Our target is the 14.2 kDa salivary protein SP01 from Phlebotomus argentipes.

Here is its sequence: MKQLSFILLVVAALTLESNASSPKEICEKRHQDDDICVTYCEYSYYGFTNDEFKLDDEHINKLKDVLLNFEAIKDNEVDKTVAHLKKCANEAKAKQASDNTRKNCYSIVHYQRCAYVNDIFTFSAYDEAIRKNAATISITIRK

And here is the 65-residue minibinder we start from: QPQFSMPYFYLREAERLAKQTKDGELSEMIEEYKAGKMTKEQFDEFMKELFKFLDDNGFFDEFDV

Computed backbone of the complex, before any changes:
Amino acid sequence: MKQLSFILLVVAALTLESNASSPKEICEKRHQDDDICVTYCEYSYYGFTNDEFKLDDEHINKLKDVLLNFEAIKDNEVDKTVAHLKKCANEAKAKQASDNTRKNCYSIVHYQRCAYVNDIFTFSAYDEAIRKNAATISITIRK
Amino acid sequence: QPQFSMPYFYLREAERLAKQTKDGELSEMIEEYKAGKMTKEQFDEFMKELFKFLDDNGFFDEFDV
């Protein structure tokens, strides 16, 4: 009686899960029970950090490249942007602890908040650049 | 429907603290954000005020120890 309805529900669920999902959508689903790690999860997918909460030059430059490529900053603003992101990364690293995942997740929240607050680019420009970068990322969701 | 992205935990905590402190101006901006009624300029100013509000109310302090 419900076999066709069940198949349609399963197909719909698989279709939703197989759609190209943004890192934001995947990370919000993965961390729905404790959302403080969502930013860390997203930043890891973007290459702005890694599975050890690192914020080294390669990670800082990846964020800068996204801002430049998607026009949140101009070429002549790159050096100021990197300097600002390095300051934010140093503040975040000072908050980290080797045995506390939630604290390290909050350090990435701090990094994001610090990066947002500047006189070079706006929140809306940052948000647009991140969303455009996310659209170029194909992430397969397990069924 | 918001036009701009924000991590849900910022919004959740801002709503809770705005009610707790009875901040009517912040509450109104939160509702405009959720309704998708903000211009880029309004969103940029909202985010500045939101982060200041969360910082002033200690949202970020628990992770400084």

Every structure and binding effect that follows is a computational prediction, not a laboratory measurement.

We begin with methionine in place of the binder's Tyr8 and lysine in place of Phe43, which together are predicted to impair binding. Position 8, in the first helix, only grazes the target's Asp35 either way. But Phe43, in the third helix, rests against the target's Phe123 and Ser124, where lysine finds no steady contact. The binder's Phe51 also loses Phe123. Removing the ring is the likelier cause, though the changes come as a pair.

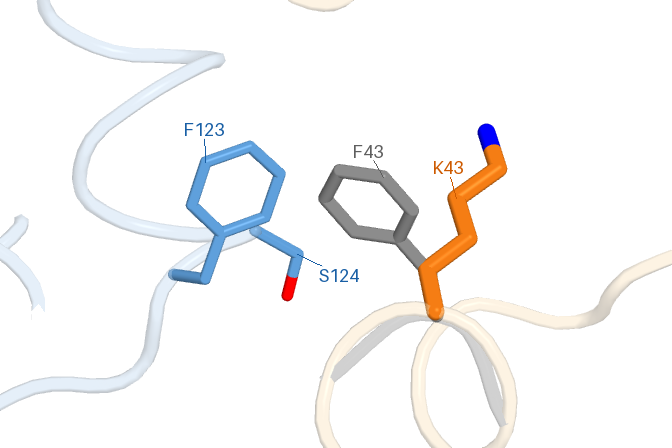
Lysine in place of Phe43 beside the target's Phe123 and Ser124, with the old side chain gray, the new one orange and target residues blue. Throughout, dashed lines are the polar contacts of just the one model drawn; only those that persist from model to model count as bonds in the text.

Now take leucine in place of Tyr10 and arginine in place of Lys48. Of this variant and the starting design, neither is predicted to be the better binder. Tyr10, in the first helix, lies against the target's Val109 and hydrogen-bonds to its backbone; leucine does neither. Arginine, in the third helix, keeps the positive charge and settles onto the target's Phe123, which lysine only brushes. The changes may offset each other, or both may matter little.

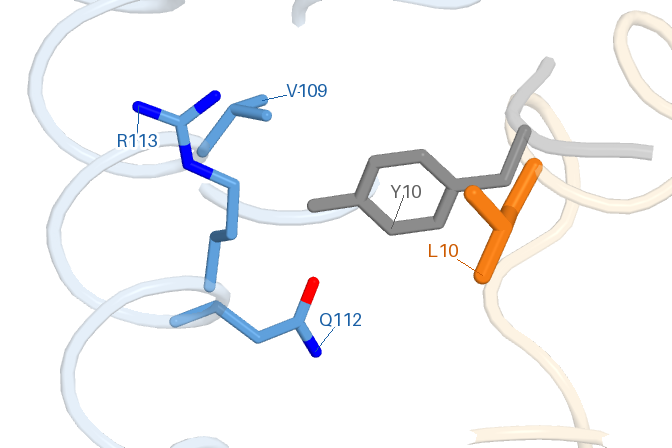
Leucine in place of Tyr10, near the target's Val109, Gln112 and Arg113.

With tyrosine in place of Lys48, the binder is likely far looser than the best design so far. The model cannot place it on the target with confidence, so we have no new contacts to inspect. Lysine's faint contact with the target's Phe123 does not explain so large an effect.

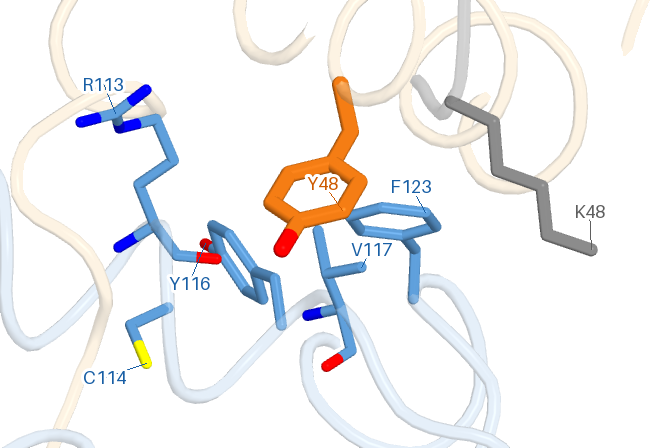
Tyrosine in place of Lys48, laid onto the earlier pose near the target's Tyr116, Val117 and Phe123.

The variant with methionine in place of Ser5 and lysine in place of Tyr10 is predicted to bind less tightly. In the binder's opening loop, methionine keeps serine's contact with the target's Lys24 and its backbone hydrogen bond to Asp127, and also reaches Ile130. Lysine gives up tyrosine's hydrogen bond and only skims the target's Val109 and Gln112. We cannot separate the two effects.

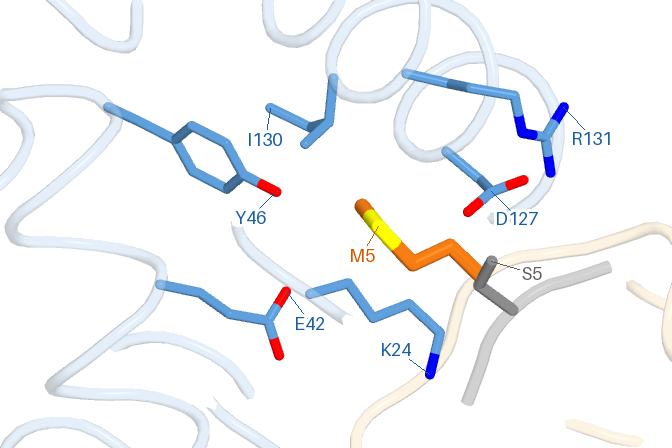
Methionine in place of Ser5, near the target's Lys24, Asp127 and Ile130.

Next comes arginine in place of Tyr8, and predicted affinity increases. Where tyrosine hardly meets the target's Asp35, arginine lies against both Asp35 and Glu28 and hydrogen-bonds to the Glu28 backbone. A long, positive side chain plausibly suits this acidic patch, even though the binder's Phe9 loses touch with Asp35. We carry Arg8 forward.

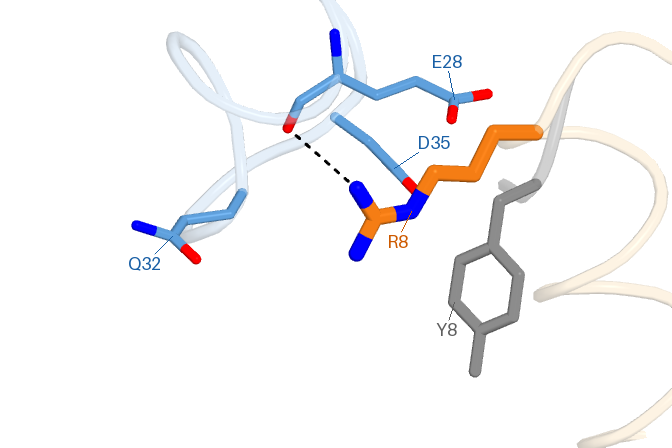
Arginine in place of Tyr8, with the target's Glu28, Gln32 and Asp35.

Compared with that new best design, the binder carrying arginine in place of Ser5 and methionine in place of Tyr10 shows a predicted loss of affinity. Arg5 forms a salt bridge with the target's Asp127, but also comes close to its Arg131, and repulsion may cancel the benefit. Methionine, meanwhile, loses tyrosine's hold on the target's Val109. Either change could be responsible.

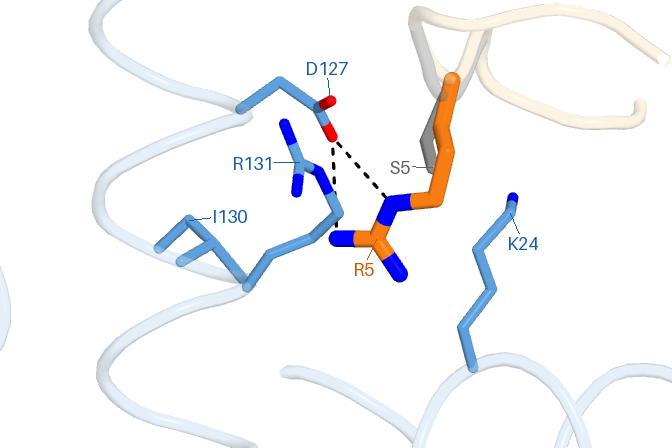
Arginine in place of Ser5, among the target's Lys24, Asp127, Ile130 and Arg131.

When introduced into this binder, glutamate in place of Lys48 is predicted to impair binding severely, leaving no reliable bound arrangement. Lysine's light touch on the target's Phe123 again tells us little. Since arginine is tolerated here, while tyrosine and glutamate are not, I infer a preference for a long, positively charged side chain.

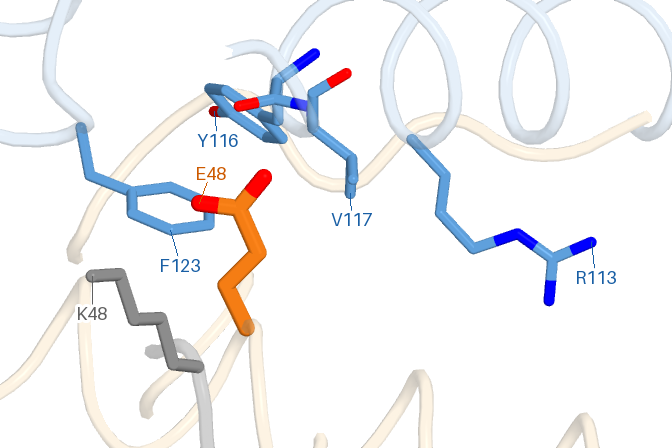
Glutamate in place of Lys48, laid onto the earlier pose near the target's Arg113, Tyr116 and Phe123.

Between the best design so far and a variant with glutamine in place of Asp44, the predicted better binder is the existing design, by a wide margin. Asp44, in the third helix, sits against the target's Thr122 and hydrogen-bonds to the backbone of Phe123 and Ser124 and to the serine side chain. A short carboxylate is well suited to gathering such donors. The longer, neutral glutamine probably cannot match that geometry, and the model finds no convincing placement for the variant.

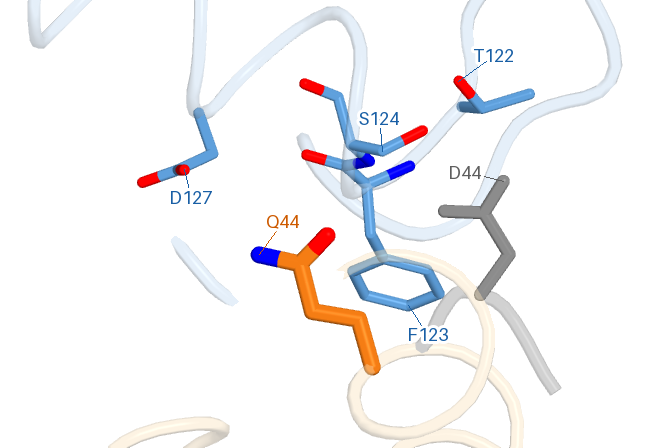
Glutamine in place of Asp44, laid onto the earlier pose beside the target's Thr122, Phe123 and Ser124.

With leucine in place of both Pro7 and Phe63, the binder is likely on par with the best design so far. Losing the proline costs the opening loop its packing on the target's Gln112 and Tyr116, but the loop trades partners: the binder's Phe4 now meets Tyr116, and Gln3 takes over the backbone bond to Asp127. In the fourth helix, Leu63 keeps contact with the target's Tyr106 and adds Ile36. Gains and losses seem to balance, and we keep neither change.

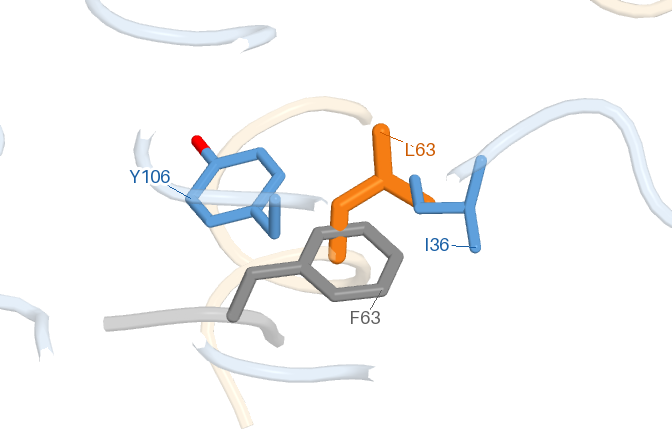
Leucine in place of Phe63 near the target's Ile36 and Tyr106, with the old binder laid onto the new pose.

The variant with histidine in place of Lys40 is predicted to bind much less tightly. Lys40, in the third helix, leans on the target's Ser124 and forms a salt bridge with Glu128. Histidine is shorter and mostly uncharged, so it probably cannot do that job, although with no trustworthy model of this complex we cannot check.

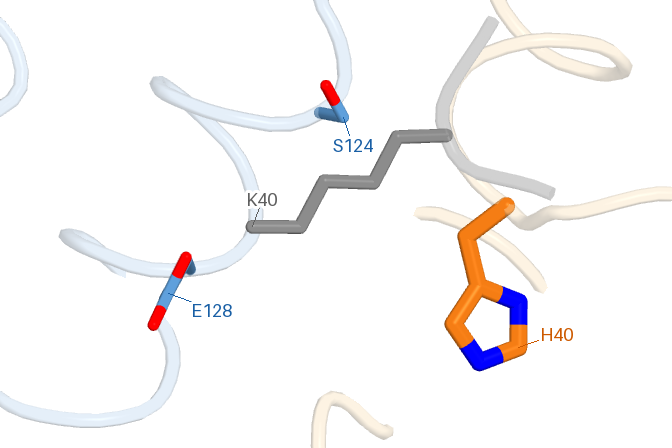
Histidine in place of Lys40, laid onto the earlier pose by the target's Ser124 and Glu128.

We now try leucine in place of Tyr10 on its own, and predicted affinity is maintained. The hydrogen bond and packing with the target's Val109 disappear again, while elsewhere the binder's Phe63 gains the target's Arg102 and Phe9 loses Ile36. So tyrosine's contacts look dispensable. That casts some suspicion on position 5 in the earlier pairs, though lysine and methionine need not behave like leucine. Tyr10 stays.

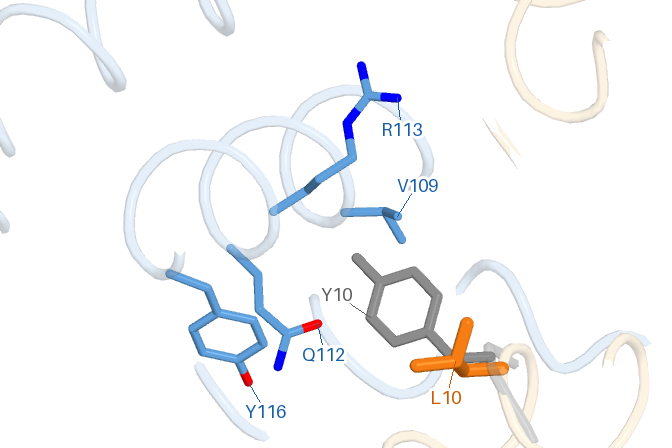
Leucine in place of Tyr10, near the target's Val109, Gln112, Arg113 and Tyr116.

Against the best design so far, the binder carrying lysine in place of Phe4 shows a computed loss of affinity. Phenylalanine, in the opening loop, rests on the target's Ser124, whereas lysine only hovers near Lys24 and Asp127. The binder's Asp44 also slips off the target's Thr122. New contacts from the binder's Phe43 and Phe51 apparently do not make up for this.

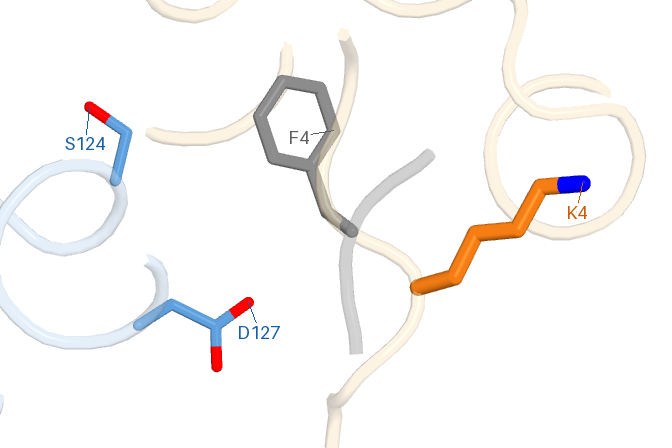
Lysine in place of Phe4, near the target's Ser124 and Asp127.

At the same position, tryptophan in place of Phe4 has essentially no predicted effect on binding. It still covers the target's Ser124 and extends to Glu128. Together with the lysine result, this suggests that a ring is useful here but a larger one adds little. We retain Phe4.

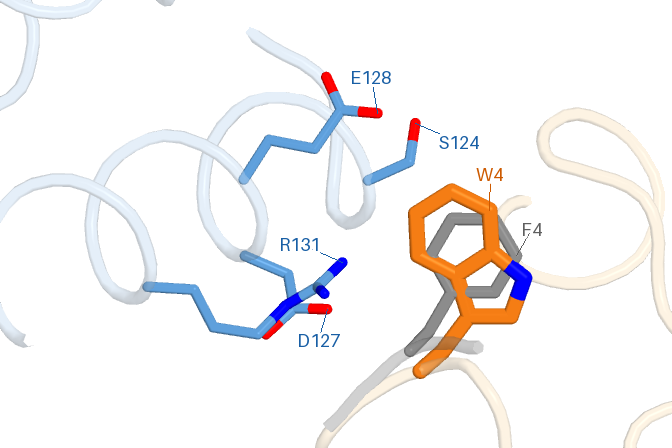
Tryptophan in place of Phe4, with the target's Ser124, Asp127, Glu128 and Arg131.

Now put leucine in place of Phe9 and tyrosine in place of Phe43. Of this variant and the best design so far, the predicted better binder is the variant. In the first helix, position 9 moves from the target's Ile36 onto Asp35 and Val109. Tyr43 preserves the ring's packing on the target's Phe123 and Ser124, and its hydroxyl allows a hydrogen bond to Asp127. Elsewhere, the binder's Ser5 loses its bond to Asp127, while Met6 gains one to the target's Lys24 and Arg8 to the backbone of His31. Neither change can claim the credit alone, and both go forward.

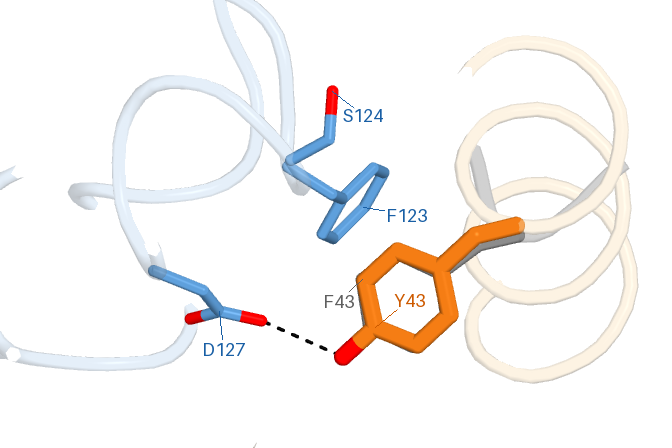
Tyrosine in place of Phe43, with the target's Phe123, Ser124 and Asp127.

With arginine in place of Met47, the binder is likely tighter than the design we just adopted. Methionine, in the third helix, contacts only the target's Phe123. Arginine keeps that contact, adds Tyr116 and forms a salt bridge with Asp127. Its long stem can lie along aromatic rings while its charged tip meets the acid, which probably outweighs a few losses, including Asp44's bond to the target's Phe123 backbone. We keep Arg47.

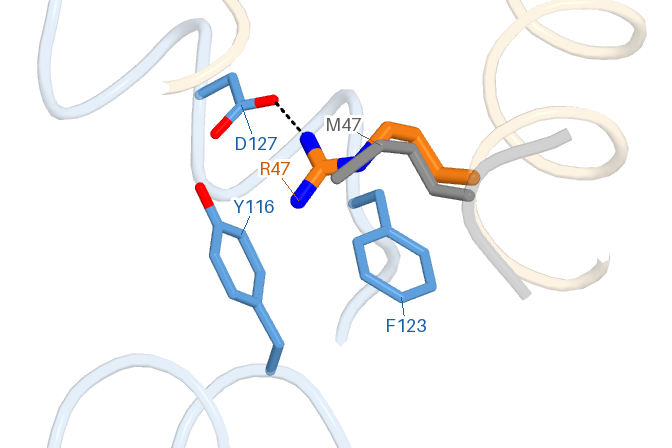
Arginine in place of Met47, with the target's Tyr116, Phe123 and Asp127.

The variant with histidine in place of Arg8 and tyrosine in place of Leu9 is predicted to bind less tightly. Histidine loses arginine's salt bridge to the target's Asp35 and its bonds to the backbone of Glu28 and His31. Tyrosine actually gains hydrogen bonds, to the target's Thr39 and Gln112, but the binder's Pro7 comes away from Gln112 and Tyr116. The bulkier ring may be displacing the loop, or the loss of arginine may contribute.

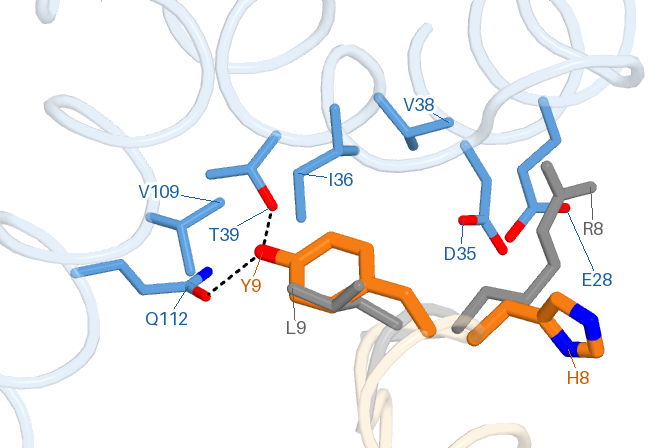
Histidine in place of Arg8 and tyrosine in place of Leu9, near the target's Glu28, Asp35, Thr39, Val109 and Gln112.

With asparagine in place of Arg8 and isoleucine in place of Phe63, predicted affinity is maintained. Asparagine makes only glancing contact with the target's Lys24, Glu28 and Asp35, and isoleucine keeps Tyr106 but loses Val109. These thinner contacts do not explain the unchanged outcome, which warns us against treating Arg8 as essential. Neither change is kept.

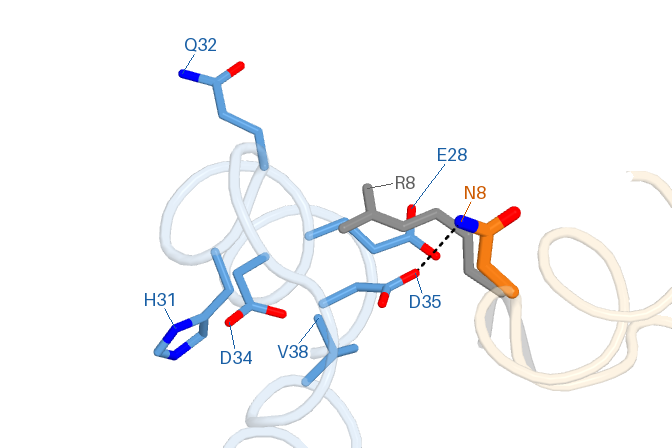
Asparagine in place of Arg8, near the target's Glu28, His31, Gln32 and Asp35.

The best design overall therefore carries Arg8, Leu9, Tyr43 and Arg47. Its interface is modelled with confidence, and it is predicted to bind far better than the starting design.

Here is its sequence: QPQFSMPRLYLREAERLAKQTKDGELSEMIEEYKAGKMTKEQYDEFRKELFKFLDDNGFFDEFDV

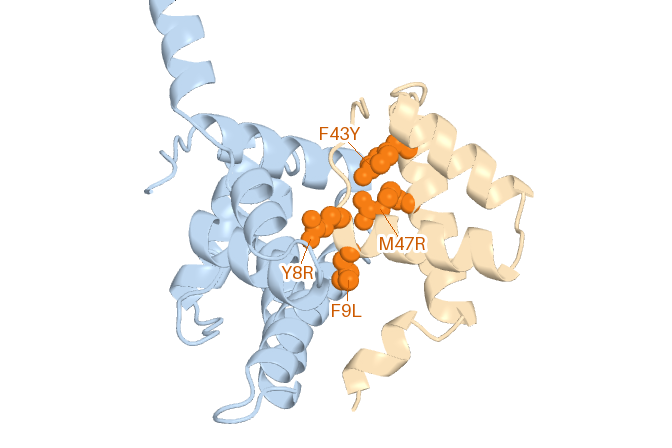
The final complex, with the target pale blue, the binder pale orange and the side chains that differ from the start as orange spheres.

So what does this target want? The predictions favor a third helix closely matched to the target's stretch from Thr122 to Glu128. That means lysine at binder position 40, aspartate at 44, an aromatic ring at 43, with tyrosine able to reach Asp127, and arginine at 47 to combine packing with a salt bridge. Position 48 appears to need lysine or arginine. Further along, the binder's Phe51, Asp55 and Phe60 gather around the target's Arg113, though no variant tests them.

Elsewhere, the predictions favor a ring at binder position 4, arginine over tyrosine at 8, facing the target's Glu28 and Asp35, and leucine at 9 when paired with Tyr43. Position 10 tolerates leucine, and 63 accepts other hydrophobic side chains in the pairs tried. Above all, the predictions argue against histidine at 40, glutamine at 44, and tyrosine or glutamate at 48. They also discourage lysine at 4 and, less certainly because other changes came along, lysine at 43, long side chains at 5 and tyrosine at 9.